# Side-chain preferences at the interface between a nanobody and MmcQ

## The sequences and the site

Target, the MmcQ protein from Gammaproteobacteria: MNTEQFFENIARQYGVSPDYPWKNTNACVFRHPNRKWFCVHMTVKNHQLGRAGDAEVDVVNVKARPETIGSLRSINGVLPAYHMNKEHWVSIVLQEIDTEILWQLVSDSHLLTA

Starting nanobody (VHH): ELQLVESGGGLVQAGGSLTVSCAASGSISSLLYMGWSRQAPGKERELVAEINGNGNLKYADTVKGRFTISRDNAKNTLYLQMNSLKPEDTAMYYCAALRRFTLDAGGFDYWGQGTQVTVSG

The two are predicted to dock like this:
């Protein structure tokens, strides 16, 4: 899934637009009406994720139950959280994740942060 | 340790205007969010208005078109201009800020003590 498709789908499913609280970056957050974040999107280079090369990829950070973090990381496209608490968050590589798994993880994050 | 102190509350007649201010003890230019929340007696605290680090604004539907949030980074001050006030706007108004992402994602980390706004009908 590409970033444009992700933004369109999250807007359709959750009725939210991205918010950009950081200056001079394209990192953005998706929030409940109570302001809690359930999803963070950023574009990063593979080497920033501990992977080979300088190619840019899109990551989506989502909250997960601490007891499931280890098993979630075994899923293709799921990594330890980038710039987030690794005990409570994972990073998902949009270009690599199965679409059904992506939306399940986003839905779980949305429920956990409500 | 950021401290927030609200001022400018008071009694105003319905249809009137009032500005409340929030003085911060430190720089506000690097904060992720600042905002105003209000709490009426017997009700839950609700977000009224918010400004993010890039100057993007959000308002509760109940105040859109009547209230304006703004900030002055040089004075470390947040403002809420309230126009066309209604009795239902009567509440304690709290200034709030978020400096960093927290474990529980997106709440405010800092709160003032509040300033009372009372709108008589």
């Amino acid at each position: 899934m590409n970033t444009e498709q992700f933004f369109e789908n999250i807007a359709r499913q959750y009725g939210v637009s991205p918010d950009y609280p950081w200056k001079n970056t394209n990192a953005c957050v998706f929030r409940h009406p109570n302001r809690k974040w359930f999803c963070v999107h950023m574009t990063v280079k593979n080497h920033q994720l501990g992977r080979a090369g300088d190619a840019e990829v899109d990551v989506v950070n989502v909250k997960a139950r601490p007891e499931t973090i280890g098993s979630l990381r075994s899923i293709n496209g799921v990594l330890p959280a980038y710039h987030m608490n690794k005990e409570h968050w994972v990073s998902i590589v949009l270009q690599e994740i199965d679409t059904e798994i992506l939306w399940q993880l986003v839905s779980d994050s949305h429920l956990l942060t409500a | 340790e950021l401290q927030l102190v609200e001022s400018g509350g008071g009694l105003v007649q319905a249809g009137g205007s009032l500005t409340v201010s929030c003085a911060a003890s430190g720089s506000i230019s690097s904060l992720l969010y600042m905002g105003w929340s209000r709490q009426a007696p017997g009700k839950e605290r609700e977000l009224v208005a918010e400004i993010n680090g890039n100057g993007n604004l959000k308002y509760a539907d109940t105040v859109k078109g009547r209230f304006t949030i703004s900030r002055d980074n040089a004075k470390n001050t947040l403002y809420l201009q309230m126009n066309s006030l209604k009795p239902e706007d009567t509440a304690m108004y709290y200034c709030a800020a978020l400096r960093r992402f927290t474990l529980d994602a997106g709440g405010f980390d800092y709160w003032g003590q509040g300033t009372q706004v009372t709108v008589s009908g």

The site on MmcQ consisted mostly of loops. One presented Asp19, Tyr20, Pro21, Trp22 and Lys23 to the nanobody's CDR1 and CDR2. Another carried Arg35, Lys36 and Trp37, and formed a basic patch with Arg31 of the adjoining strand. CDR3 reached across this second loop toward target Lys63, Met84, His88 and Trp89. Residues are numbered sequentially along each chain, without an antibody numbering scheme.

All structures and outcomes described here were computed, and binding was never measured. Each variant was made from, and compared with, the best design at that point, termed the template.

## The CDR2 turn and the aromatic residues of CDR3

The edit G53P, in CDR2, was computed to be strongly unfavorable. Gly53 had only grazed target Pro21 and Lys23, yet with proline in its place the model could not position the nanobody reliably. So little direct contact was at stake that the backbone offered a likelier explanation: glycine can adopt turn conformations that the ring of proline forbids.

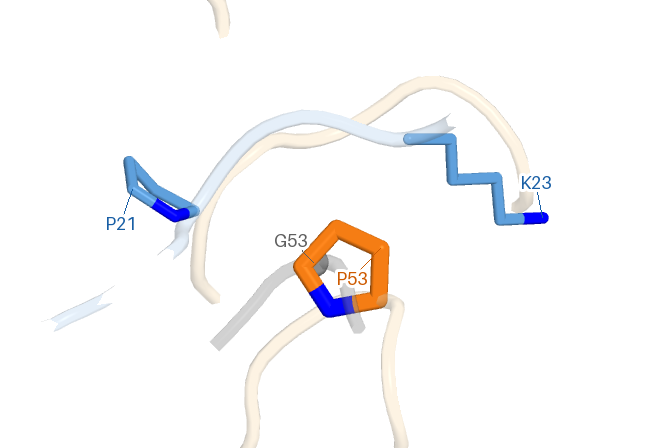
G53P beside target Pro21 and Lys23, with the old residue in gray, the new one in orange and the target's residues in blue. These views use one predicted model apiece and draw its polar contacts as dashes; the discussion ignores those that don't recur across predictions.

With F108Q, in CDR3, the nanobody was predicted to bind far worse. Phe108 had rested against target Arg35, whereas the glutamine variant had no dependable binding mode. An aromatic ring offers arginine a broad, flat surface, which a smaller and more flexible amide probably could not replace.

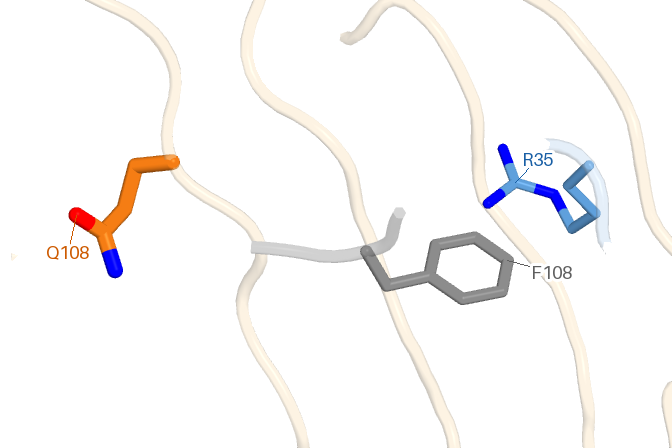
F108Q near target Arg35, with the variant laid onto the template's pose.

F101P, also in CDR3, made the nanobody much more likely to bind, by the model. Phe101 had contacted target Trp37, Met84 and Trp89, and proline kept Trp37 and Met84 while giving up Trp89. The contacts alone did not explain the gain. Proline may have stiffened the loop in a suitable conformation while still supplying a compact nonpolar surface. This variant became the template.

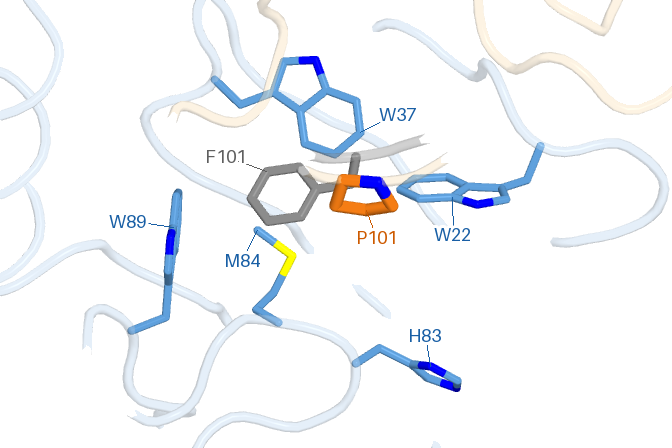
F101P among target Trp22, Trp37, His83, Met84 and Trp89.

## Small residues facing the target loops

The CDR3 variant G107K was far less likely to bind, according to the model. Gly107 had lain at the very edge of target Arg35, and no credible complex was obtained with lysine there. A long, positively charged side chain would plausibly be repelled by a surface already carrying Arg31, Arg35 and Lys36.

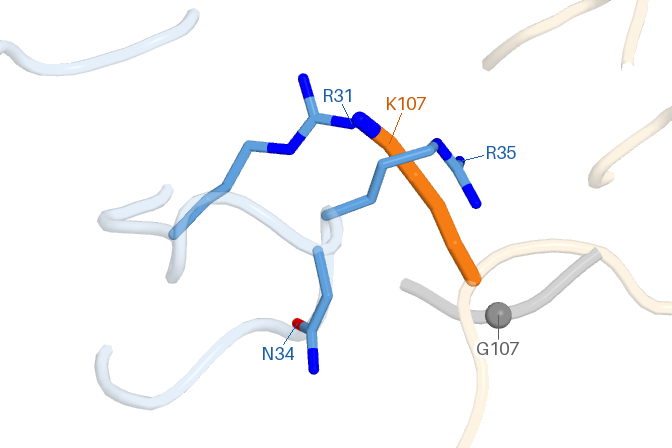
G107K near target Arg31, Asn34 and Arg35, with the variant laid onto the template's pose.

In CDR2, G53I was predicted to make binding much worse. The glycine's marginal contact with target Pro21 and Lys23 gave way to an uncertain placement of the whole nanobody. Isoleucine, which branches close to the backbone, shares with proline both greater bulk and less conformational freedom than glycine. Either property could have disturbed the flanking Asn52 and Asn54, which both hydrogen-bonded to the target.

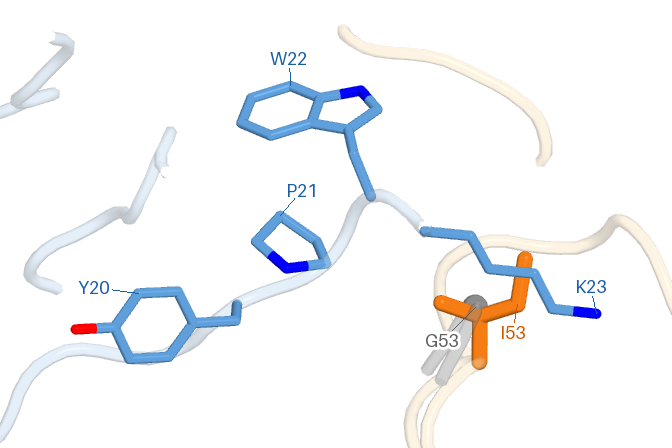
G53I beside target Tyr20, Pro21, Trp22 and Lys23.

A105F, in CDR3, was computed to be unfavorable. Ala105 had formed a backbone-to-backbone hydrogen bond with target Trp37 and nestled against Trp37 and Trp89. Phenylalanine preserved these interactions and also reached target Met84, but the nanobody's Pro101 lost its own contact with that methionine. The larger side chain therefore seemed to compete with another part of its own loop for the same surface.

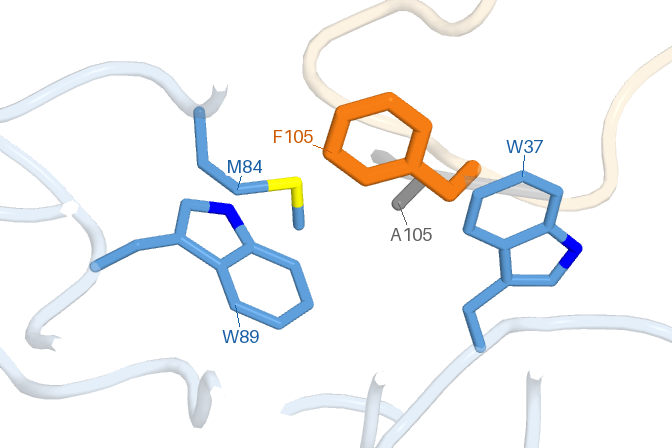
A105F with target Trp37, Met84 and Trp89.

## Charged and polar contacts of CDR2 and CDR3

Binding was predicted to be far worse after F108D. The template's Phe108 lay against target Arg35, but the aspartate variant could not be placed with any certainty. Although a carboxylate can in principle pair with arginine, it needs the proper reach and orientation. Together with the glutamine result, this suggested that the position depended on a large nonpolar surface that neither polar residue supplied.

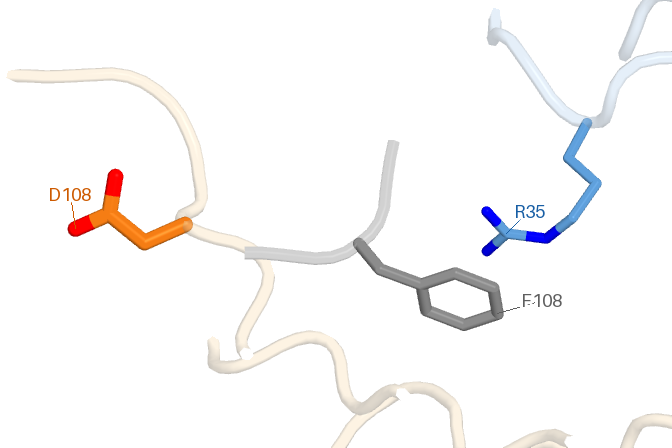
F108D near target Arg35, with the variant superimposed on the template's pose.

The model found N54D, in CDR2, strongly unfavorable. Asn54 had hydrogen-bonded to the backbone of target Tyr20 and Trp22, and the variant yielded no well-defined complex. Aspartate is nearly the same shape as asparagine, but it is charged and its side chain normally cannot donate a hydrogen bond. Loss of a donor facing the target's backbone carbonyls was a likely cause, perhaps compounded by repulsion from target Asp19.

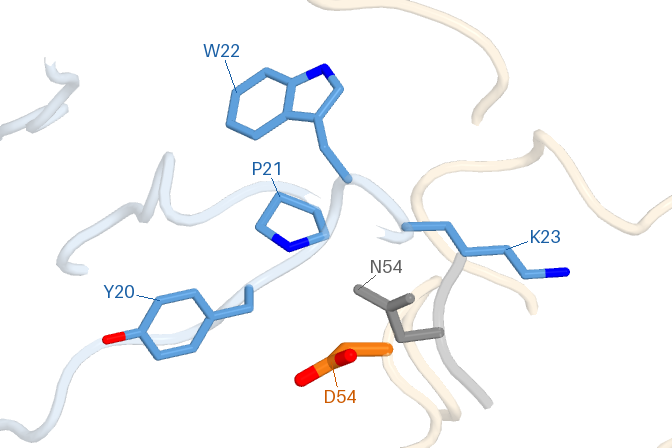
N54D beside target Tyr20, Pro21, Trp22 and Lys23.

D104V left the nanobody much less likely to bind, by the model. Asp104, in the middle of CDR3, had formed a salt bridge with target Lys63, whereas valine made no persistent contact with MmcQ. The charge pair probably helped to tether the loop, a role that a short hydrocarbon side chain could not fill.

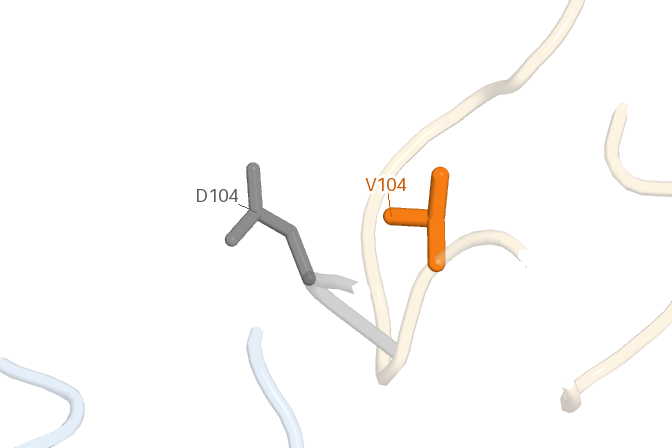
D104V, with the template laid onto the variant's pose and no target residue close enough to be drawn.

Another edit in CDR2, N54V, was predicted to bind far worse than the template. In place of a complex with Asn54 bonded to the backbone of target Tyr20 and Trp22, the model gave no trustworthy arrangement. Valine carries no charge, so repulsion could not account for both this result and that of aspartate. The missing amide was the simpler shared explanation.

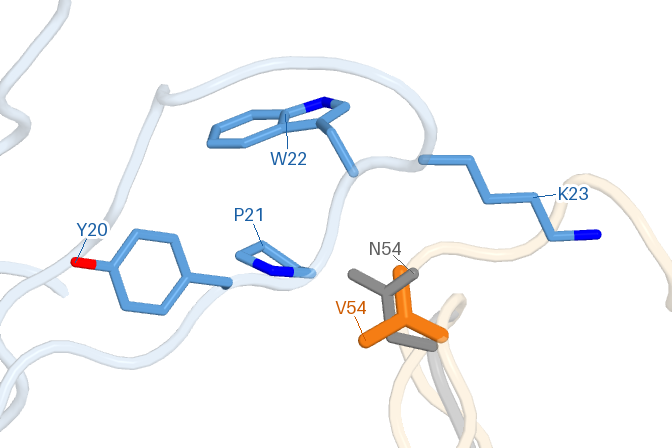
N54V alongside target Tyr20, Pro21, Trp22 and Lys23.

## CDR3 at the basic patch

L98F, near the beginning of CDR3, was computed to be highly unfavorable. Leu98 had made only glancing contact with target Trp37, and with phenylalanine the nanobody's position became uncertain. That slight contact did little to explain so large an effect, though a rigid ring may have crowded the loop or the target surface beside it. The template still carried F101P alone.

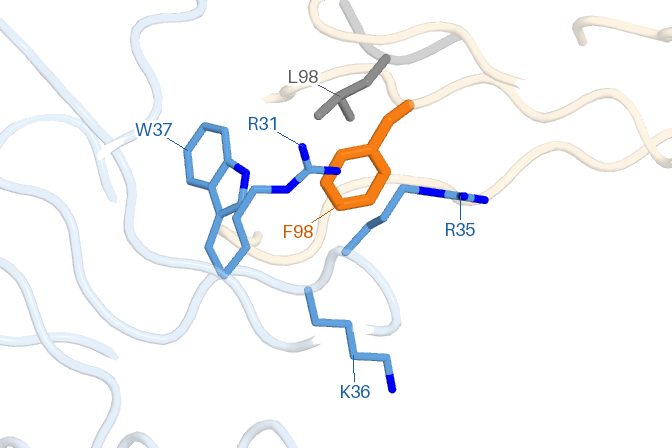
L98F near target Arg31, Arg35, Lys36 and Trp37.

The variant G107T was predicted to bind better. Where glycine had scarcely reached target Arg35, threonine settled against target Lys36. The position could thus accept a side chain, and the contrast with lysine suggested that a short, neutral one added contact without bringing more positive charge to the basic patch. The edit was carried forward, giving a template with F101P+G107T.

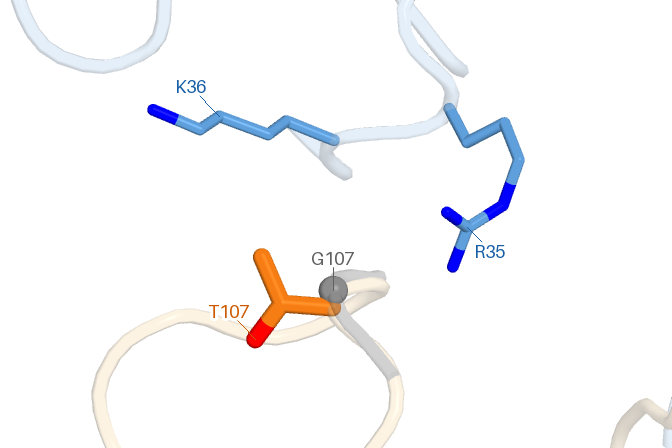
G107T with target Arg35 and Lys36.

L98E was computed to be favorable. Leucine's faint contact with target Trp37 was replaced by a salt bridge from glutamate to target Arg35. Unlike phenylalanine, glutamate is flexible and complements the local charge, which may explain their opposite outcomes.

Contacts also shifted elsewhere in CDR3. Asp104 exchanged its salt bridge with target Lys63 for one with target Lys36, the backbone of Leu103 gained a hydrogen bond to Lys63, and Ala105 lost contact with target Trp89. The benefit may therefore have come from this rearrangement as well as from the new charge pair. The template became F101P+G107T+L98E.

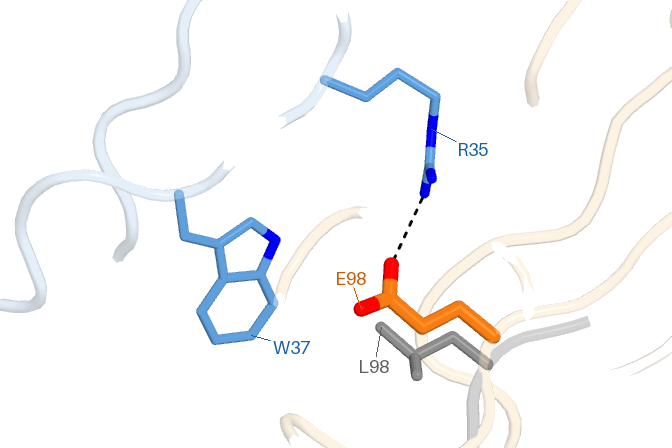
L98E with target Arg35 and Trp37.

## Contacts around the target's tryptophans

With L32V, in CDR1, the nanobody was less likely to bind, by the model. Leu32 had spanned target Pro21, Trp22 and Trp37, linking two loops of the site, while valine retained only Trp22. Both side chains are hydrophobic, so the shorter reach of valine was the probable cause. Leucine was kept.

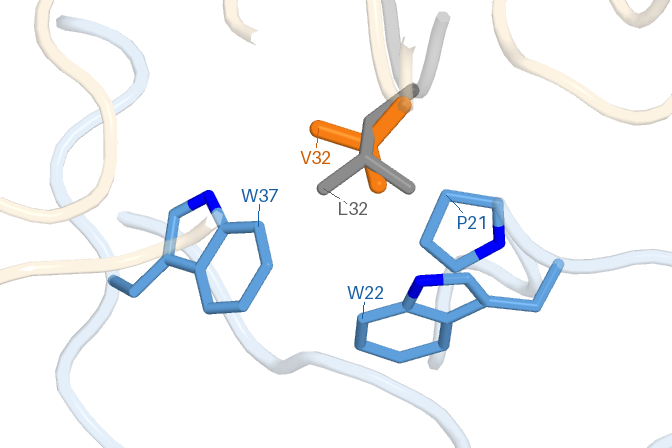
L32V among target Pro21, Trp22 and Trp37.

The prediction for N54F was much worse binding. In this template, Asn54 hydrogen-bonded to the backbone of target Tyr20 and Trp22 and also leaned on target Lys23. Phenylalanine lost all of these interactions and simply lay against Tyr20. An acid, a branched hydrocarbon and an aromatic ring had each fared poorly here, which strengthened the inference that the amide's hydrogen bonds were the important feature.

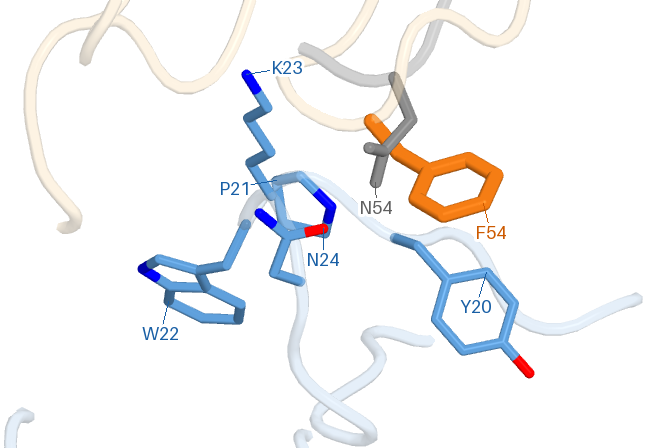
N54F beside target Tyr20, Pro21, Trp22, Lys23 and Asn24.

The CDR3 variant A105M was predicted to bind worse. Methionine kept alanine's backbone hydrogen bond and nonpolar contact with target Trp37, and extended to target Met84 and Trp89. As with phenylalanine at this position, however, the nanobody's Pro101 lost touch with Met84. A flexible chain and a rigid ring had produced the same exchange, pointing to size as the difficulty. The edit was not retained.

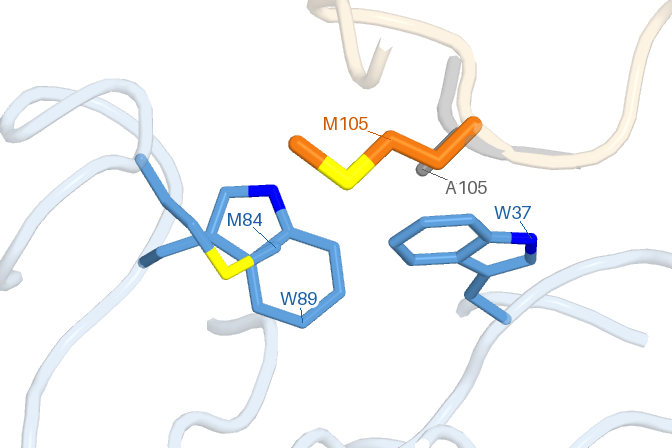
A105M with target Trp37, Met84 and Trp89.

## The interface as a whole

The best design carried L98E+F101P+G107T, all in CDR3. It was predicted to bind far better than the starting nanobody, and its interface was modelled with confidence.

Its sequence was: ELQLVESGGGLVQAGGSLTVSCAASGSISSLLYMGWSRQAPGKERELVAEINGNGNLKYADTVKGRFTISRDNAKNTLYLQMNSLKPEDTAMYYCAAERRPTLDAGTFDYWGQGTQVTVSG

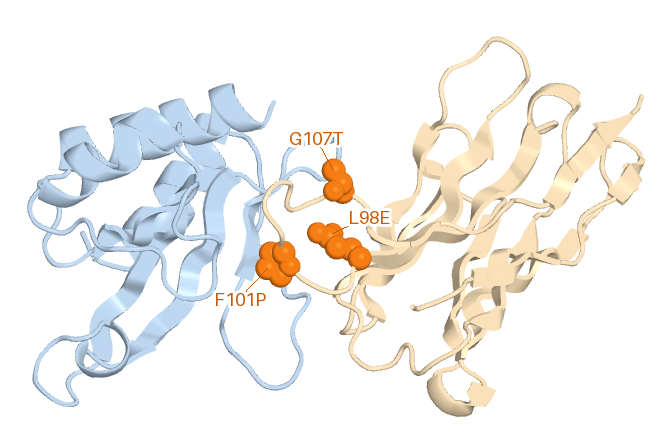
The whole final complex, with MmcQ in pale blue, the nanobody in pale orange and the side chains that differ from the start as orange spheres.

At the target loop running from Asp19 to Lys23, the predictions favored precise hydrogen bonding. The nanobody's Asn54 supplied an amide for the target backbone, and its neighbor Gly53 was preferred to both bulkier replacements. Tyr33 and Asn52 of the nanobody bonded to target Asp19, although neither was varied. At binder position 32, leucine had the length to bridge target Pro21, Trp22 and Trp37.

At the basic patch, the predictions favored acidic side chains in particular places. Glu98 paired with target Arg35, Asp104 with target Lys36, and the unvaried Glu50 with target Arg31 and Arg35. Nearness to an arginine did not by itself call for an acid, since binder position 108 did far better with phenylalanine. Position 107 was best served by a small, neutral threonine.

Around target Trp37 and Met84, the model preferred the compact nonpolar residues Pro101 and Ala105, even though larger ones touched more of the target. The changes to avoid in the binder, on these predictions, were added bulk at positions 53 and 105, an aromatic ring at 98, a long cationic side chain at 107, a shorter side chain at 32, and loss of the amide at 54, the acid at 104 or the ring at 108.